Q: The target is a UBC core domain-containing protein from Eukaryota, and the sequence may be one domain of it. The UBC fold is the hallmark of ubiquitin-conjugating enzymes.
Target sequence: MSTPARKRLMRDFKRLQQDPPAGISGAPQDNSIMLWNAVIFGPDDTPWDGGTFKLTLQFTEDYPNKPPTVRFVSRMFHPNIYADGSICLDILQNQWSPIYDVAAILTSIQVFDSFLP
Starting binder, a 79-residue minibinder: GDEEIEKAVKKMSPEEIVEWLDELRKAGNYELGARVAKVTAKLYGKTDRALLRRVLKVLVKANNSLIVETAMDIIDEYQ

Here is the predicted structure of the unmutated complex.
């Protein structure tokens, strides 16, 4: 039996596939709609390769009432990424809203990462 | 198999490889697309960073579990 969180994530995935934002690719891992892989390029015309990011999104059954946990997979120094790969982004914390879907989460990260140190 | 893909890729220009990957993506042939991308990265990922970036840009247009994982693997190994 599919849960409300799983049904919402299936809808988010369908929307991401139907209207993909530029430079963003995300999908559930093979055996879990609750754990996703994503790759993000910085916006077009960025001058360096530091705009390529690998990350995971771990959802709970409380999604979309609570945001996923987002972690960067590769090691990097970034003012908004902690040493454990977690990210300091307001929509993933105190500015979260259930209206945000996975595409919005990834787009927010993409825009945020364009503000490099 | 991958040997046949490798033979084909070796005969192609960078532009042809990128176009092939884009056609496979549009056709939804993600399994072959992933294999072509991995072979291309193996052959050229350390010597032609521009081609590698172009390959990755095509891969990220697909929101598909295999393709996203393939892109992540390529980035991790060849960056």
């Amino acid at each position: 039996m599919s849960t409300p969180a799983r049904k919402r994530l299936m809808r988010d995935f369908k929307r991401l596939q139907q209207d993909p934002p530029a430079g963003i690719s995300g999908a559930p891992q093979d055996n879990s709609i609750m754990l996703w892989n994503a790759v993000i390029f910085g916006p077009d015309d960025t001058p360096w390769d530091g705009g390529t990011f690998k990350l995971t999104l771990q959802f709970t059954e409380d999604y979309p009432n609570k945001p996923p946990t987002v972690r960067f997979v590769s090691r990097m120094f970034h003012p908004n990424i902690y040493a454990d790969g977690s990210i300091c982004l307001d929509i993933l914390q105190n500015q979260w809203s259930p209206i945000y879907d996975v595409a919005a989460i990834l787009t927010s990260i993409q825009v945020f990462d364009s503000f490099l140190p | 198999g991958d040997e046949e893909i490798e033979k084909a890729v070796k005969k192609m220009s960078p532009e042809e490889i990128v176009e092939w990957l884009d056609e496979l993506r549009k056709a939804g042939n993600y399994e072959l697309g992933a294999r072509v991308a991995k072979v291309t990265a193996k052959l050229y990922g350390k010597t032609d960073r521009a081609l590698l970036r172009r390959v990755l840009k095509v891969l990220v247009k697909a929101n598909n579990s295999l393709i996203v994982e393939t892109a992540m693997d390529i980035i991790d190994e060849y960056q």
Which part of the target does the binder cover?

A: Mainly one face of the target's β-sheet, where Ser25, Val39, Phe41, Thr52 and Lys54 lie, plus Leu16 and Gln17 on a neighbouring helix. The binder uses its last two helices and the loop between them. Val60, Val68, Met72 and Ile75 supply nonpolar packing, Asp76 forms a salt bridge with the target's Lys54, and Arg49 and Arg53 pair with its Asp49. Structures and outcomes here are all computed, and none is measured.

Q: Start with K57F + D76Y. On the binder, Lys57 in helix 4 packs on the target's Phe41, and Asp76 in helix 5 holds the salt bridge with Lys54. What happens?

A: Predicted affinity falls, so the parent stays as it is. The model gives no dependable placement for either new side chain. One plausible cost is at 76, where tyrosine has no charge to offer Lys54.

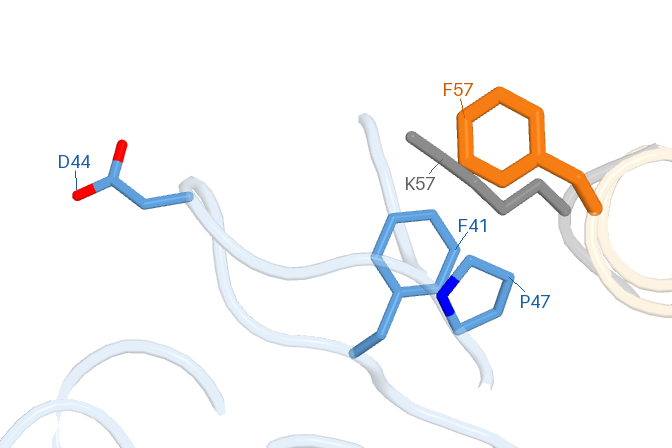
K57F in close-up, with the old side chain gray, the new one orange, and the target's Phe41, Asp44 and Pro47 blue. Only one of the repeated predictions is pictured each time, with dashes for its possible hydrogen bonds; the text goes by what most predictions agree on, which may be fewer bonds.

Q: Now L56H + I75A on that same parent. Leu56 packs on the target's Phe41, while Ile75 packs on Val39, Thr52 and Lys54.

A: The pair is predicted to be very harmful, and the parent is kept. The new contacts can't be read with confidence. Both swaps take nonpolar bulk away from a largely nonpolar patch, which probably hurts, though the round can't divide the blame.

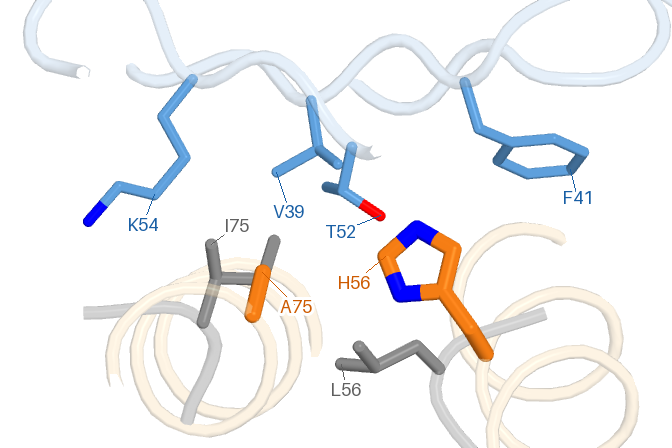
L56H and I75A beside the target's Val39, Phe41, Thr52 and Lys54.

Q: What about K57H + N64F? Lys57 rests on Phe41, and Asn64, in the loop, only comes near the target's Ala27.

A: The modelled interface deteriorates badly, and the swaps are dropped. Neither new residue has a trustworthy position. Histidine is shorter than lysine and may reach Phe41 less well, but the old contacts are too modest to explain so large a loss.

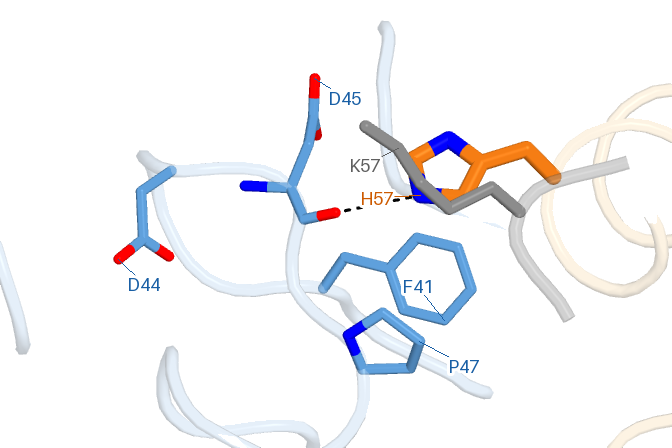
K57H near the target's Phe41, Asp44, Asp45 and Pro47.

Q: The next round is N64S + M72S. Asn64 is the same lightly placed loop residue, and Met72 in helix 5 packs on the target's Asn37 and Lys54.

A: It underperforms the parent in silico, so nothing carries over. The contacts of the two serines stay unresolved. Serine is small and polar, so the likelier loss is methionine's packing at 72.

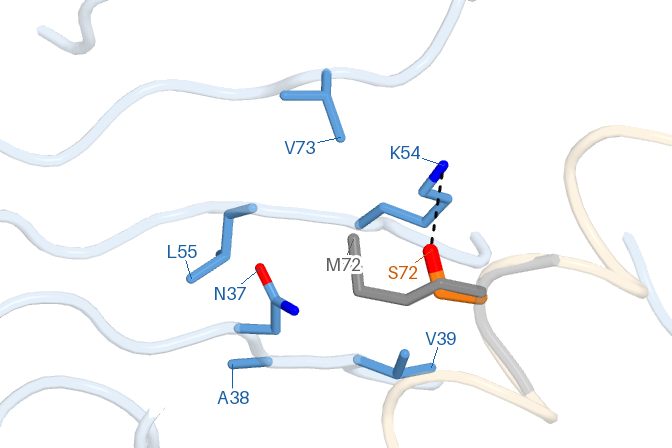
M72S near the target's Asn37, Ala38, Val39, Lys54, Leu55 and Val73.

Q: And R49V + V68A? Arg49 forms a salt bridge with the target's Asp49, and Val68 packs on Ser25, Gly26, Asn37 and Ala38.

A: These swaps are predicted to impair binding severely, and the parent survives unchanged. No firm new contacts emerge. Valine cannot pair with Asp49 and alanine fills less space than valine, so either change, or both, could be responsible.

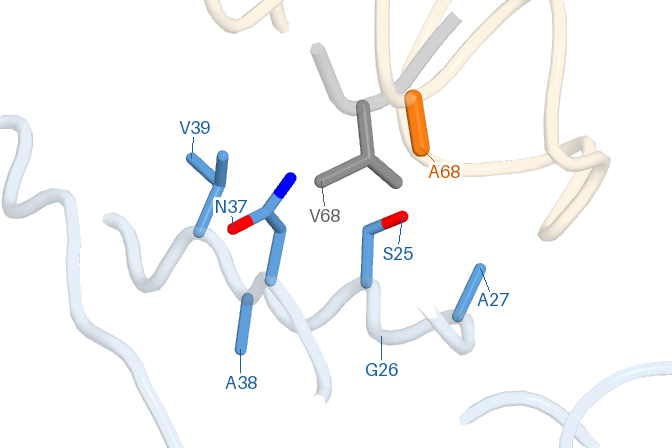
V68A near the target's Ser25, Gly26, Ala27, Asn37, Ala38 and Val39.

Q: Then V60A + D76R. Val60 packs on Ser25, Val39 and Phe41, and its backbone hydrogen-bonds to Ser25. Asp76 is again the partner of Lys54.

A: Predicted affinity drops, and the parent remains. The model is unsure where the new side chains go. Arginine puts a positive charge near the positive Lys54, and alanine gives up packing; both are reasonable suspects.

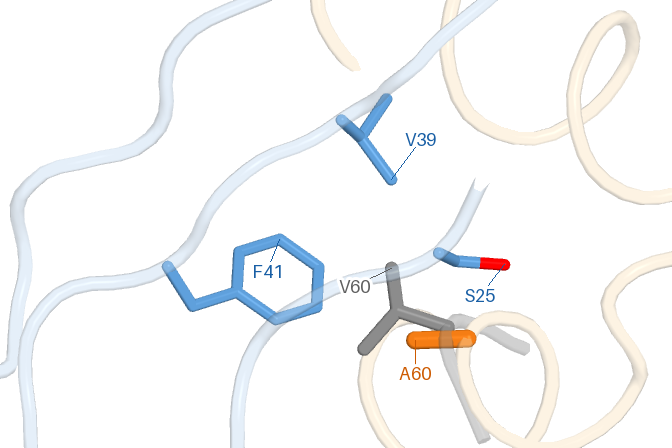
V60A near the target's Ser25, Val39 and Phe41.

Q: How does L59K + A62G fare? Leu59 lies at the edge of contact with Ser25, and Ala62 in the loop makes a backbone hydrogen bond to that same target residue.

A: Much worse than the parent, by prediction, so it is rejected. Leu59's slight contact can't account for the size of the drop. Glycine is more flexible than alanine and might loosen the loop, but that is only a possibility.

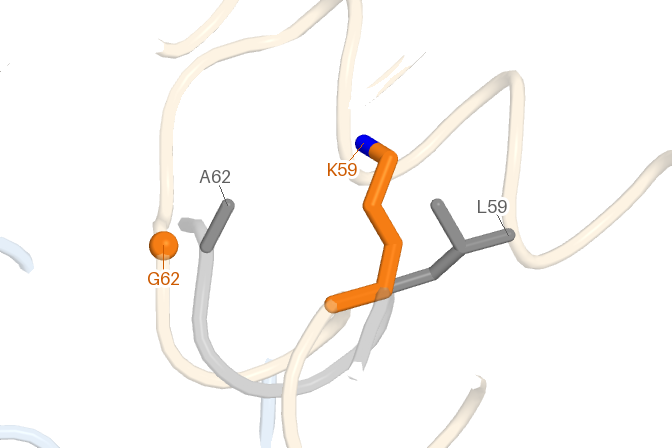
L59K and A62G on the binder, with no target residue close enough to be drawn.

Q: S65G + D76K: Ser65's side chain hydrogen-bonds to the backbone of the target's Pro28, and Asp76 pairs with Lys54.

A: The combination is predicted to be harmful, and the parent holds. The new contacts are again uncertain. Glycine has no side chain to make Ser65's bond, and lysine at 76 faces a like charge, so both swaps may contribute.

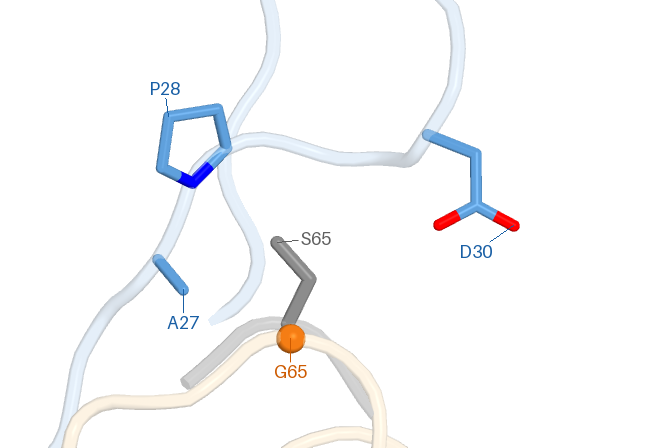
S65G near the target's Ala27, Pro28 and Asp30.

Q: Consider N63Q + I75V. Asn63 packs on Leu16 and Gln17, its backbone bonds to Gln17, and its side chain bonds to the backbone of Gly26. Ile75 packs on Val39, Thr52 and Lys54.

A: The round is predicted to be harmless but no real gain, so the parent is retained. Gln63 keeps those contacts and adds packing on Pro20 and Ser25 and a bond to the backbone of Ile24. Val75 no longer packs on Val39, Val60 loses its backbone bond to Ser25, and Ser65 bonds to Asp30 instead of Pro28. Gains and losses may roughly cancel.

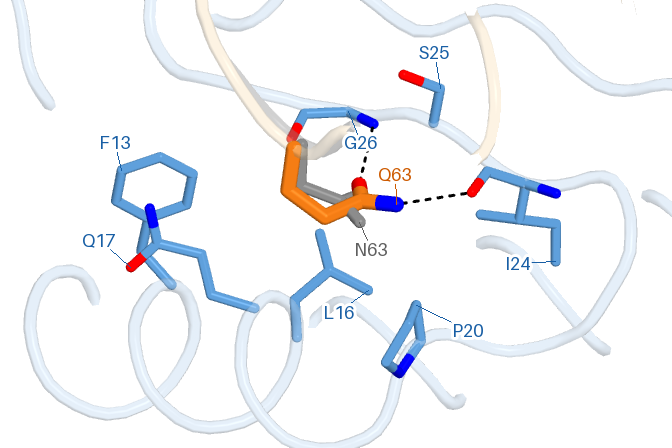
N63Q near the target's Phe13, Leu16, Gln17, Pro20, Ile24, Ser25 and Gly26.

Q: R49T + M72S brings back the serine at 72, this time with Arg49, the partner of the target's Asp49, turned into threonine.

A: In silico it underperforms, and the parent is unchanged. The model doesn't settle the new contacts. Threonine is uncharged and serine is small, so a lost salt bridge and lost packing on Asn37 and Lys54 are both plausible causes.

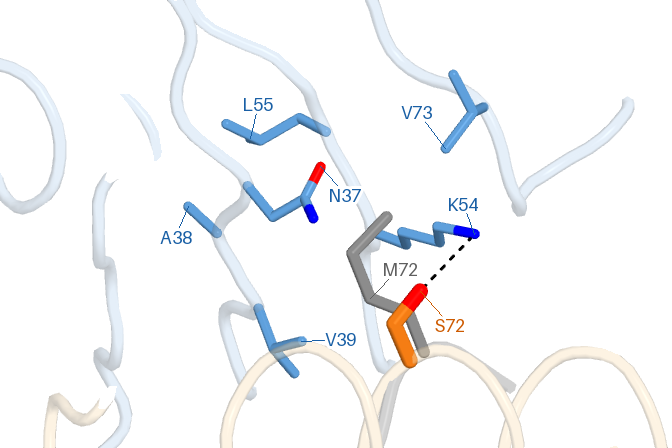
M72S near the target's Asn37, Ala38, Val39, Lys54, Leu55 and Val73.

Q: And K57R + A62K? Lys57 packs on Phe41, and Ala62 gives its backbone bond to Ser25.

A: The modelled interface deteriorates, so neither swap is kept. Their contacts remain unclear. Arginine preserves the charge at 57, which makes the new charge at 62 a candidate cause, but nothing isolates it.

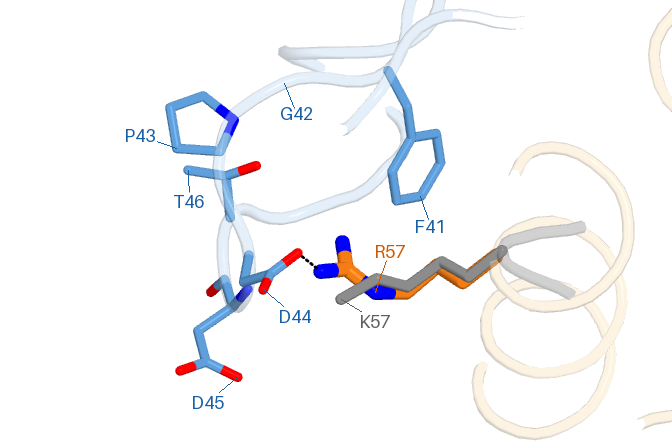
K57R near the target's Phe41, Gly42, Pro43, Asp44, Asp45 and Thr46.

Q: L52M + L56M puts methionine at two helix 4 positions. Leu52 has no steady target contact, and Leu56 packs on Phe41.

A: Predicted affinity rises, and this pair becomes the new parent. Met52 packs on the target's Trp48, and Met56 on Pro47 and Trp48. Ile74 and Tyr78 also pack on Trp48, and Gln79's side chain bonds to its backbone, while Val60 loses Val39. Methionine's long, flexible, nonpolar side chain probably suits the broad tryptophan.

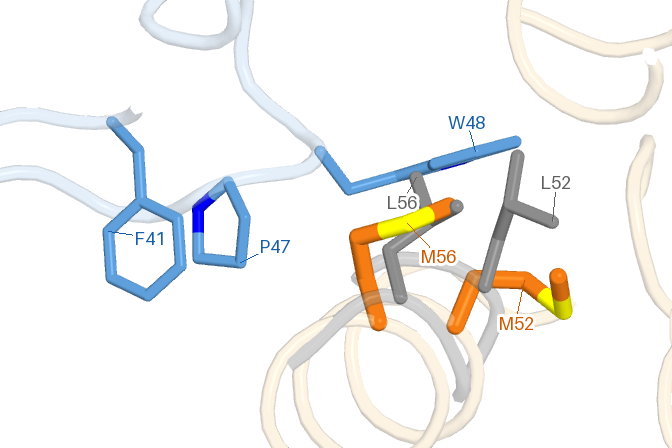
L52M and L56M near the target's Phe41, Pro47 and Trp48.

Q: On the new parent comes V60I + A71L. Val60 now packs on Ser25 and Phe41 and keeps its backbone bond to Ser25; Ala71 only grazes Val39.

A: The pair outperforms its parent in silico and is carried forward. Ile60 reaches Gly23, Ile24, Ser25, Val39 and Phe41 and keeps the backbone bond, while Leu71 packs on Val39. Added nonpolar bulk against a nonpolar surface is the likely reason, with the shares unknown.

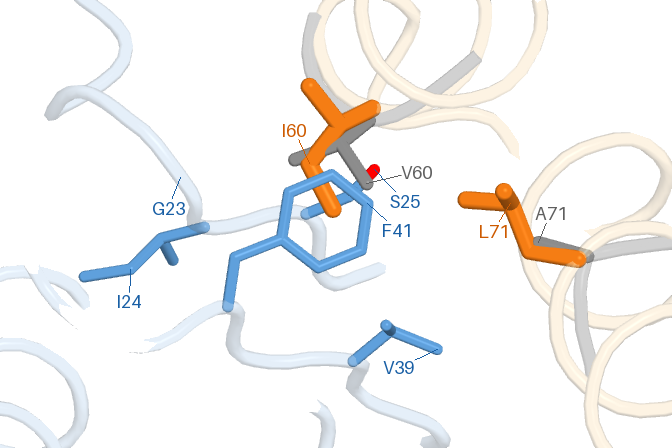
V60I and A71L near the target's Gly23, Ile24, Ser25, Val39 and Phe41.

Q: How about M72L + D76N? Met72 packs on Asn37 and Lys54, and Asp76 has its salt bridge with Lys54.

A: Binding is predicted to be impaired heavily, and the parent stands. Leu72 holds the old contacts and adds Val39, but Leu71 loses Val39. Asn76 still hydrogen-bonds to Lys54, without the charge. That lost charge pairing may matter, though the contacts don't explain so steep a fall.

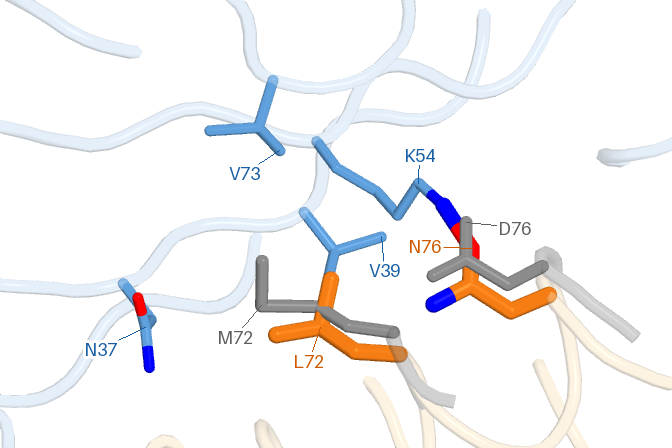
M72L and D76N near the target's Asn37, Val39, Lys54 and Val73.

Q: M72G + Y78F changes Met72 again, along with Tyr78, which packs on the target's Trp48.

A: It is predicted to be harmful, so the parent is kept. Phe78 still packs on Trp48, whereas Gly72 has only marginal contact with Val39 and Lys54. Losing the side chain at 72 is the more likely cause.

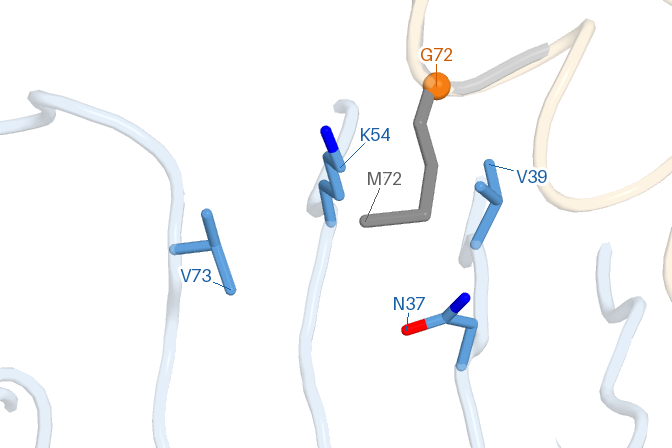
M72G near the target's Asn37, Val39, Lys54 and Val73.

Q: K57E + A62I: in this parent Lys57 sits only loosely by Phe41 and Pro47, and Ala62 is just within reach of Ser25.

A: The swaps are predicted to improve binding, and both join the parent. Glu57 packs on Pro47, and Ile62's backbone bonds to Ser25, while Ile60 and Asn63 lose their backbone bonds to that residue. This exchange doesn't clearly explain the gain, nor does it show which swap brings it.

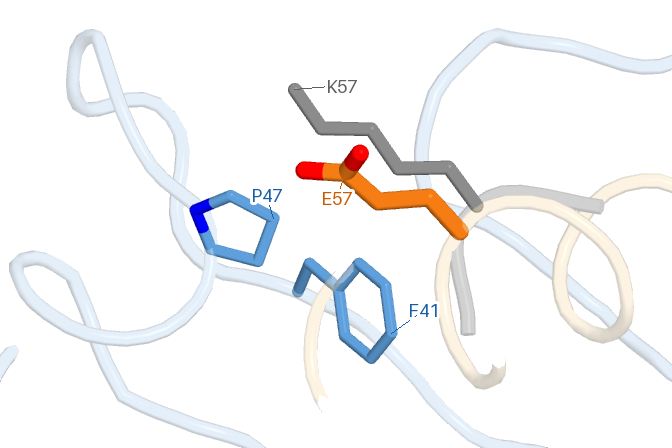
K57E near the target's Phe41 and Pro47.

Q: What does R53G + E69R do? Arg53 now packs on the target's Thr46 and Trp48, and Glu69 sits near the like-charged Asp30.

A: Predicted affinity is essentially level, so the parent is not replaced. Gly53 barely meets Pro47 and Trp48, and Arg69 comes only loosely near Asp30 and Asn37. Relief from the like charge may offset the lost packing.

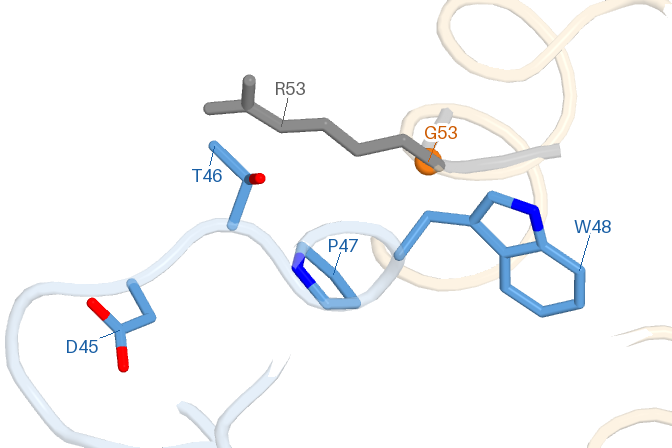
R53G near the target's Asp45, Thr46, Pro47 and Trp48.

Q: Which design is best overall, then?

A: The parent that carries L52M, L56M, V60I, A71L, K57E and A62I. It is predicted to bind far better than the start.
Best design: GDEEIEKAVKKMSPEEIVEWLDELRKAGNYELGARVAKVTAKLYGKTDRALMRRVMEVLIKINNSLIVETLMDIIDEYQ

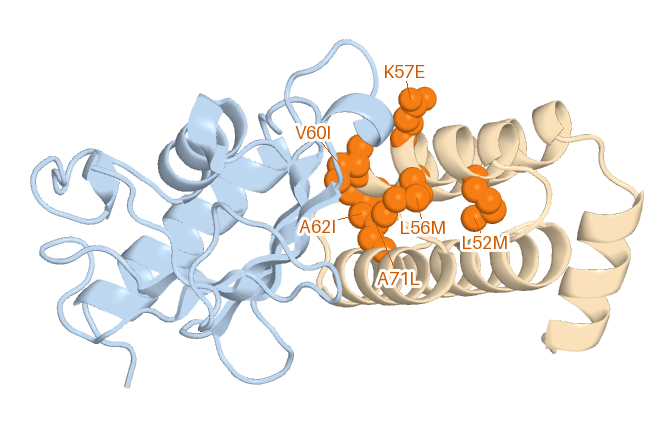
The whole final complex, target pale blue and binder pale orange, with side chains that differ from the start as orange spheres.

Q: What does this target want from a binder?

A: The predictions favor a nonpolar core on the sheet. Binder position 60 does best with isoleucine, alongside leucine at 71, against Val39 and Phe41. Position 68 keeps valine, and 75 tolerates isoleucine or valine. Position 72 favors methionine: serine, glycine and leucine all appear in losing rounds, always with a partner swap. Methionine at 52 and 56 suits the side near Trp48, while histidine at 56 sits in a heavy loss.

Around that core, polar groups need matching. Aspartate at 76 looks best opposite Lys54; every replacement tried there loses, though never alone. Asparagine or glutamine serves at 63, and serine at 65 is worth keeping. At 62, isoleucine appears in a gain, glycine and lysine in losses. At 57, glutamate appears in a gain, while phenylalanine, histidine and arginine do not. Arginine at 49 seems worth keeping, but 53 and 69 look more permissive. Above all, the predictions advise against shrinking the nonpolar contacts or placing positive charge beside Lys54.